User: What surface does this nanobody cover on its target, a DUF11 domain-containing protein from Chloroflexota?

Target sequence: MSEIAVERVSITTTGGAGAATGSGTTIPINGFLLDVYINYNAACPATADVTIADAVFGNALVVSNNATDGWYAPRKATCDPAAAATGLYDLIPLNGALTLSVAQADALTACVVVDIRWITP

Starting nanobody: QVQLQESGGGLVQAGGSLRLSCTTSGLTSSDYTYSWFRQAPGEEREFVGAIREIGGTTDYADSVKGRFTISRDNAKNTFYLQMNSLKTEDTAVYYCAAHNRSKKGRGGPGRYWGQGTQVTVSS

Computed backbone of the complex, before any changes:
Amino acid sequence: MSEIAVERVSITTTGGAGAATGSGTTIPINGFLLDVYINYNAACPATADVTIADAVFGNALVVSNNATDGWYAPRKATCDPAAAATGLYDLIPLNGALTLSVAQADALTACVVVDIRWITP
Amino acid sequence: QVQLQESGGGLVQAGGSLRLSCTTSGLTSSDYTYSWFRQAPGEEREFVGAIREIGGTTDYADSVKGRFTISRDNAKNTFYLQMNSLKTEDTAVYYCAAHNRSKKGRGGPGRYWGQGTQVTVSS
């Protein structure tokens, strides 16, 4: 029976103005990435970069130079047996923790708060 | 040509109060966040507090929460930092800043800065 699970990761950044960084991880996930909501601290500068990465898939989401809250549903591109692109997209399978990174920010408590939802098998 | 200009800095005794002003001009977007930063000698510039233009949401560094208040007067294109219960560790150059919360994509800098105003808190 499939369920939707959710986790919230709050990332506090440290460093100089415009150069602060921070990172966090989810609990280990066994399932399929559904969507991501990114909430930015009101003071977060528009230079901020947010990256969400999986150890196997690589970058699941990269939102560069942004401080506007947003909803995202990242997917993987599919290919046929000859590795040709199909123009279709599928859910990203996850078997491990996602790593979340923030760069080019200011030193802010809860600089970025991310809600991550996934489908359990 | 965007300009931000601080005023109101000076010398104040510990326990006292001071109000800084930042006058803005040349801002062309409708969703800015206005913020205050400070920098003590030998330190990195640190966040103090911010107010969002739309909705008026505020945020403050833990070190100033409860003592400092940010407000904005849209009619005067000015925002303020009210500093109460000042401590010697509040001594710094204070900078105002403004940034557009919109995604960068159309040019221009991500954040505009003022020139700074000195605040000195004596014991």

Model: It covers mostly loops: target G16 and A17, the stretch from N41 to P45, N65 to T68, and D106 with L108. Many of these side chains are small, leaving backbone within reach. The nanobody uses both CDR and framework residues, numbered sequentially along the chain rather than by an antibody scheme. Every structure and effect on binding here is computed, not measured.

User: The first trial makes two swaps in the binder's CDR3, H99F and R101K. H99 rests on target A43 and P45 and hydrogen-bonds to the C44 backbone. R101 bonds to the backbone of target N41, A42 and A67, and through its own backbone to T68. Is the change favourable?

Model: Yes, it is predicted to be favourable, and this becomes the current lead. F99 lies against target C44 and P45. K101 gives up T68 but bonds to the backbone of N41, A42, C44 and A67. Lysine's compact charged tip probably suits this cluster of carbonyls, while phenylalanine suits the nonpolar proline, though neither swap can be credited alone.

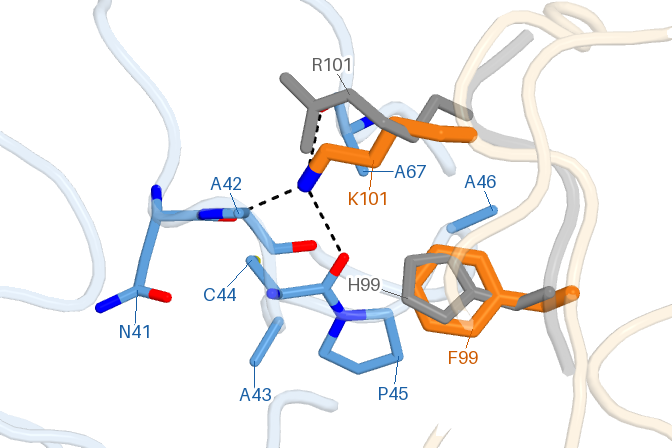
H99F and R101K near target N41 to A46 and A67, with old side chains gray, new ones orange and target residues blue. Dashes in these pictures mark polar contacts in a single prediction; the text follows the consensus of the predictions, so the two can differ.

User: Would G105S with R111Y disrupt binding? In the binder's CDR3, G105 grazes target N65, and R111 forms a salt bridge with target D106.

Model: Yes, predicted binding is badly disrupted, and the current lead stays. No reliable pose emerges, so there are no new contacts to read. Tyrosine cannot supply the charge that pairs with D106, a plausible cause, but this trial does not separate the swaps.

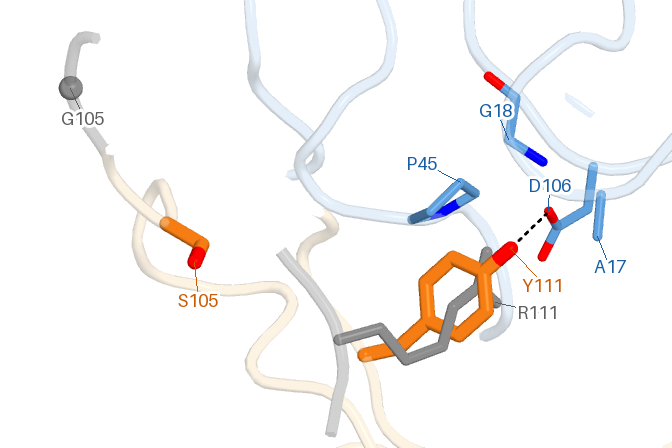
G105S and R111Y, with target A17, G18, P45 and D106.

User: Binder K103, also in CDR3, has no consistent contact with the target in the current lead. Does K103Y help or hurt?

Model: It hurts in the prediction and is dropped. The variant has no dependable placement on the target, and the old contacts do not explain why.

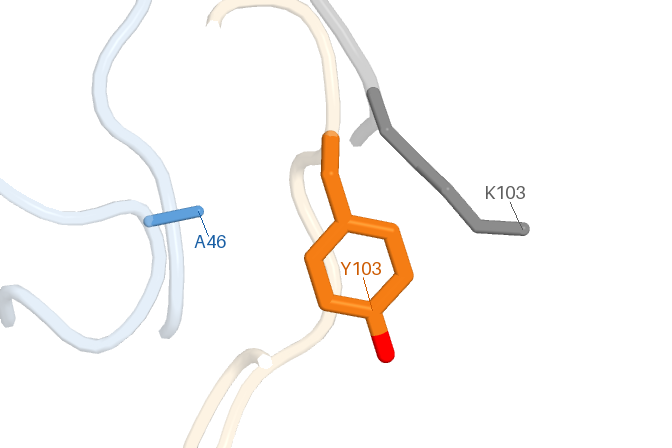
K103Y laid onto the earlier design's pose, beside target A46.

User: How does T57Y with K104R look for binding? Binder T57 in CDR2 sits against target A42, and K104 in CDR3 brushes N66 and T68.

Model: Poor: modelled binding deteriorates sharply, and neither swap is kept. The complex is too uncertain to interpret. Tyrosine may be too bulky beside A42, or arginine may unsettle CDR3.

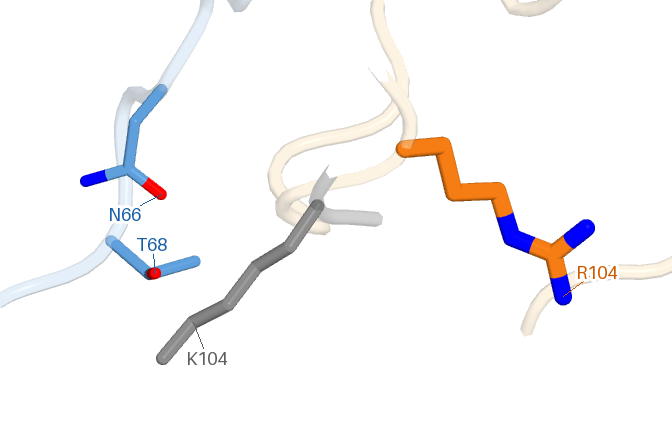
K104R laid onto the earlier design's pose, with target N66 and T68.

User: Binder R52 in CDR2 only just reaches target A42. Is R52N a favourable swap?

Model: No, it is computed to be unfavourable, so R52 stays. N52 makes no lasting contact with the target. Arginine's reach or charge may matter more than its light touch suggests.

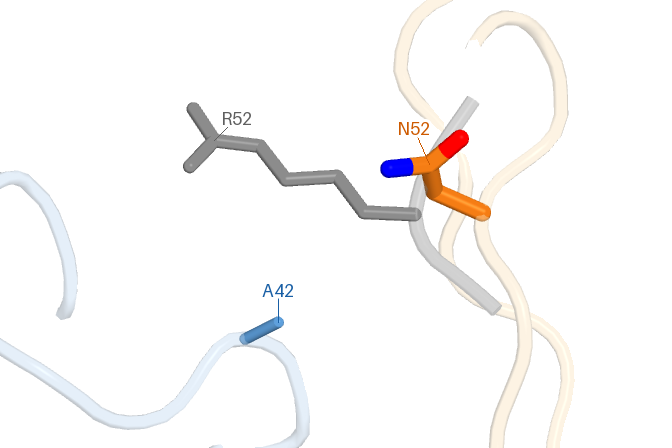
R52N beside target A42.

User: Binder T33 in CDR1 hydrogen-bonds to the backbone of target A42. Would T33V disrupt binding?

Model: No, it greatly enhances predicted binding, and the variant becomes the current lead. V33 loses the hydrogen bond and only skims target A42 and A43. Valine has threonine's branched shape with a methyl in place of the hydroxyl, so it may fit better beside these alanines or support neighbouring binder loops. Such light contacts do not account for the size of the gain.

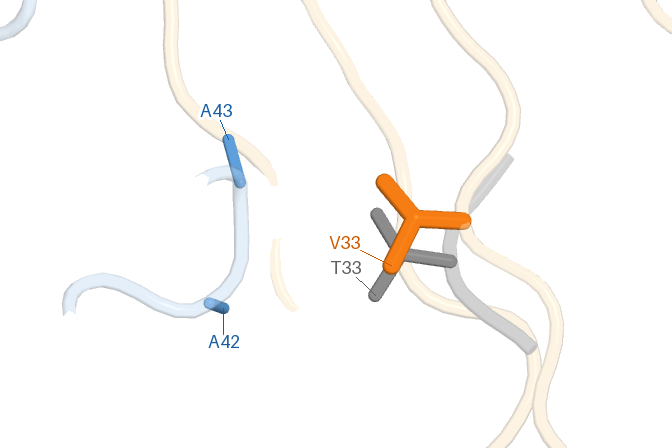
T33V beside target A42 and A43.

User: Does R52W with K101N help or hurt? Binder R52 now leans on target A42, while K101 bonds to the backbone of N41, A42, C44 and A67.

Model: It hurts heavily in the prediction, leaving no trustworthy pose, and the current lead stands. Asparagine is neutral and probably too short to reach the carbonyls that lysine gathers. Tryptophan could also crowd A42, so the blame cannot be assigned.

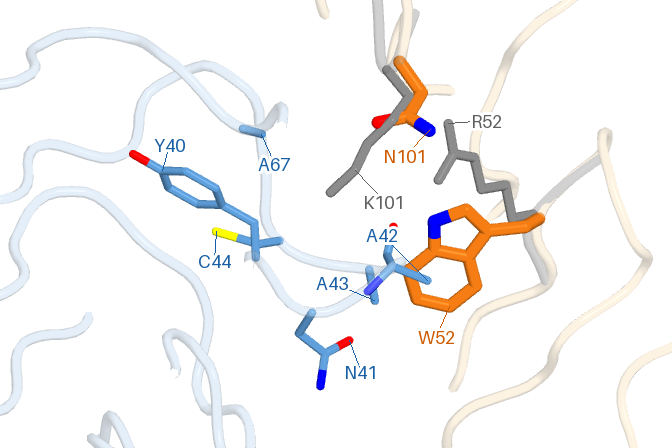
R52W and K101N laid onto the earlier design's pose, with target Y40 to C44 and A67.

User: How does K103Y look on the current lead, where binder K103 lightly touches target A46?

Model: Poor: computed binding falls steeply, no credible pose is found, and K103 stays. The swap has now failed in two backgrounds. Lysine's charge or flexibility may serve CDR3, but so faint a contact leaves the cause open.

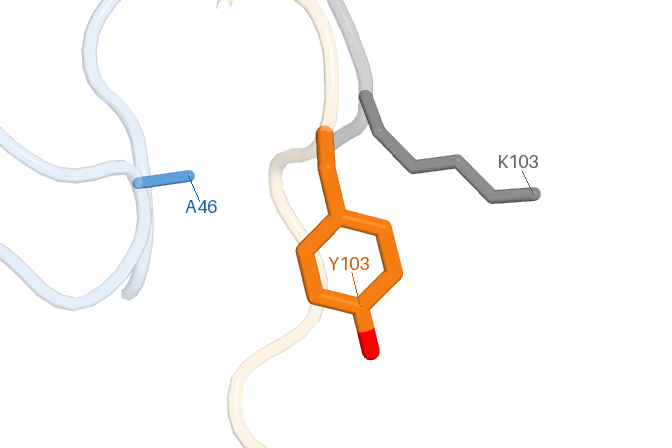
K103Y laid onto the earlier design's pose, next to target A46.

User: Binder R111 still makes its salt bridge to target D106. Is R111Q alone favourable?

Model: No, it is predicted to be strongly unfavourable and is discarded. The binder has no well-defined position on the target. Glutamine can hydrogen-bond but is shorter and uncharged, so this single swap suggests that the charge pairing with D106 is an anchor.

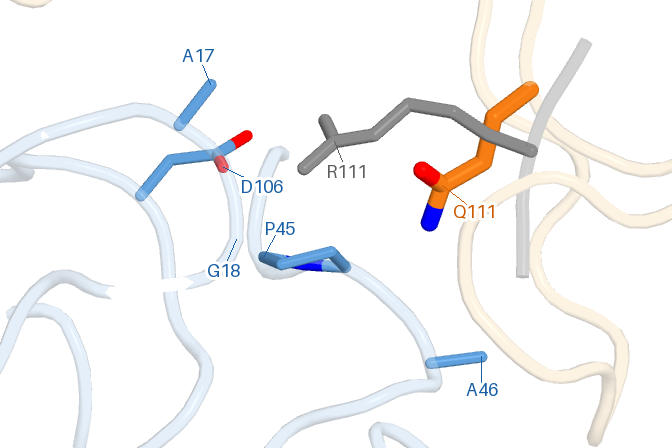
R111Q, with target A17, G18, P45, A46 and D106.

User: Would F99M with K101M disrupt binding? Binder F99 lies on target C44 and P45, and K101 holds its backbone hydrogen bonds to N41, A42, C44 and A67.

Model: Yes, modelled binding is severely disrupted, with no reliable complex, and the current lead is unchanged. Methionine approaches lysine's length but has no amine to offer the carbonyls, which may be decisive. Losing the flat ring at binder position 99 could contribute too.

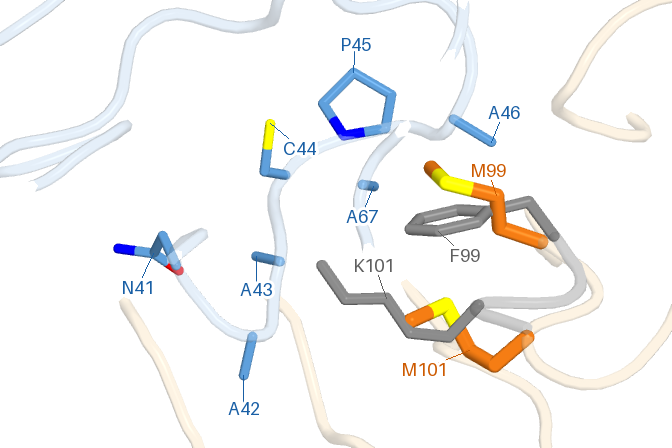
F99M and K101M laid onto the earlier design's pose, with target N41 to A46 and A67.

User: Does T57V with R111D help or hurt? Binder T57 rests on target A42, and R111 pairs with target D106.

Model: It hurts predicted binding greatly, and both swaps are dropped. No convincing pose remains. Aspartate would set a negative charge near D106, and every variant that removes R111 has fared badly, so that is the likelier cause. The effect of T57V itself is unknown.

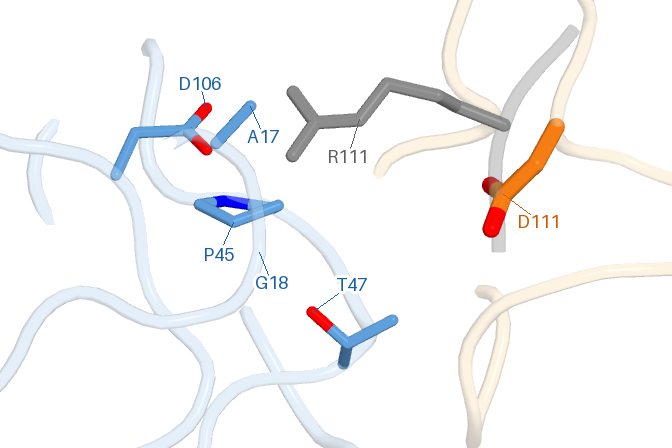
R111D laid onto the earlier design's pose, with target A17, G18, P45, T47 and D106.

User: How does I54R with D59S look? Both are in the binder's CDR2, where I54 makes no regular target contact and D59 hydrogen-bonds to target N41.

Model: Promising: predicted binding improves, and this becomes the current lead. S59 keeps the bond to N41, R54 also has no regular contact, and binder K104 loses its packing against target N66. Serine may provide the same link without the cost of partly burying a charge. The pair also makes the binder more positive, and the contacts do not show which swap is responsible.

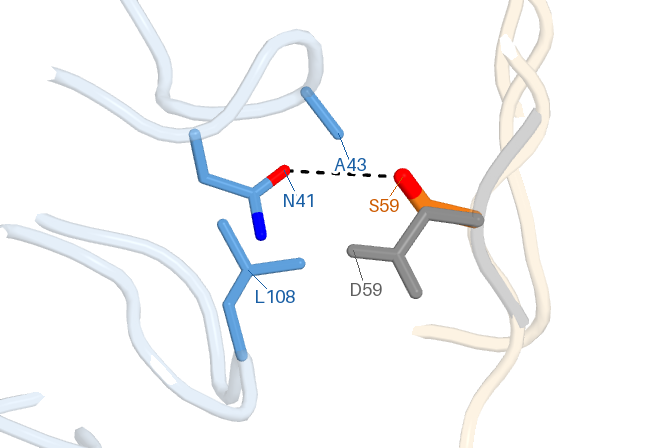
D59S, with target N41, A43 and L108.

User: With binder S59 now bonded to target N41, is S59L favourable?

Model: No, the prediction is unfavourable, and S59 stays. L59 settles against target A43, as does binder F99, but the N41 bond is gone and binder R52 and T57 no longer rest on A42. Aspartate and serine both make that bond, so a small polar side chain seems to seat CDR2 better than a larger hydrophobic one.

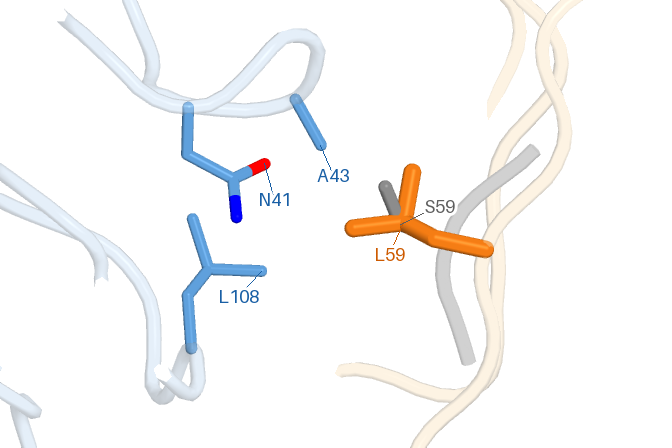
S59L, with target N41, A43 and L108.

User: Binder V33 has only light contact with target A42 and A43. Would V33G disrupt binding?

Model: Yes, computed binding is badly disrupted, no dependable pose emerges, and V33 is retained. Glycine may leave a cavity or loosen CDR1. Taken with the threonine result, this suggests the position needs some bulk, preferably nonpolar.

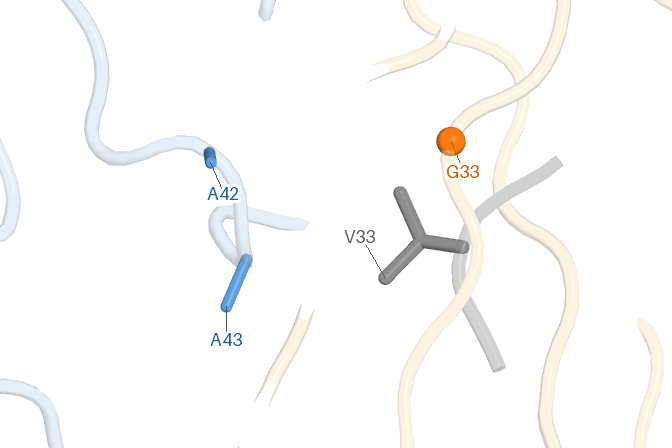
V33G beside target A42 and A43.

User: Does G105S alone help or hurt? Binder G105 just grazes target N65.

Model: Neither: predicted binding is about the same, and the current lead stays. S105 sits against target A46 with no evident benefit. That tolerance points to R111Y as the trouble in the earlier pairing, although the background differs.

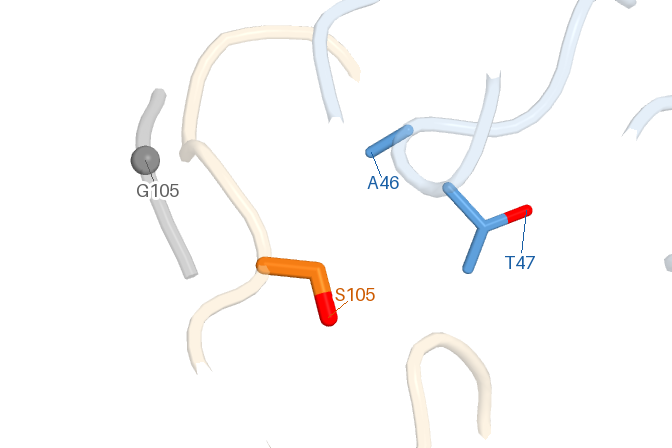
G105S with the old binder laid onto the new pose, near target A46 and T47.

User: Which design is best overall, and what does this target want from a binder?

Model: The best carries T33V, I54R, D59S, H99F and R101K. Its interface is modelled with confidence, and its predicted binding is far better than the starting nanobody's.

Final sequence: QVQLQESGGGLVQAGGSLRLSCTTSGLTSSDYVYSWFRQAPGEEREFVGAIRERGGTTSYADSVKGRFTISRDNAKNTFYLQMNSLKTEDTAVYYCAAFNKSKKGRGGPGRYWGQGTQVTVSS

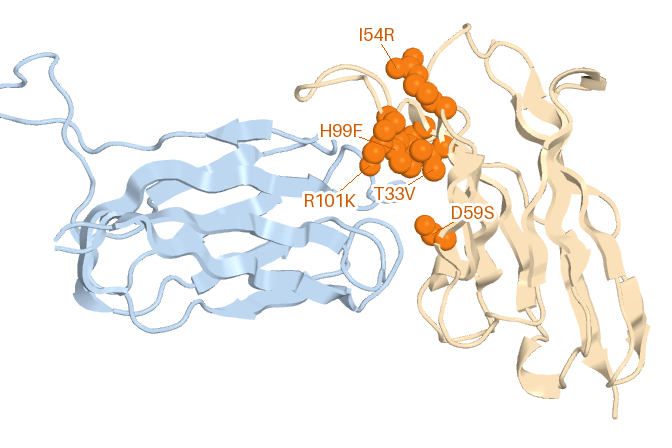
The whole final complex, with the target pale blue, the binder pale orange and side chains that differ from the start as orange spheres.

The predictions favour two positive anchors in CDR3: lysine at 101, donating hydrogen bonds to the target backbone at N41, A42, C44 and A67, and arginine at 111, paired with target D106. Around them, the best design has a phenylalanine ring at 99 against target C44 and P45, though its contribution is never isolated. Position 33 favours a small, branched, nonpolar side chain, and 59 a small polar one that bonds to target N41. Binder R52 and T57 cover target A42.

The framework also carries the interface, although no trial varies it. Binder F37, R45 and W113 meet target A17, E44 bonds to the G16 backbone, and F47 lies on A43, D106 and L108.

The predictions argue against removing the positive charge at 111 and, from paired swaps only, at 101. They also disfavour glycine at 33, asparagine at 52, leucine at 59 and tyrosine at 103, even though several of those positions scarcely touch the target.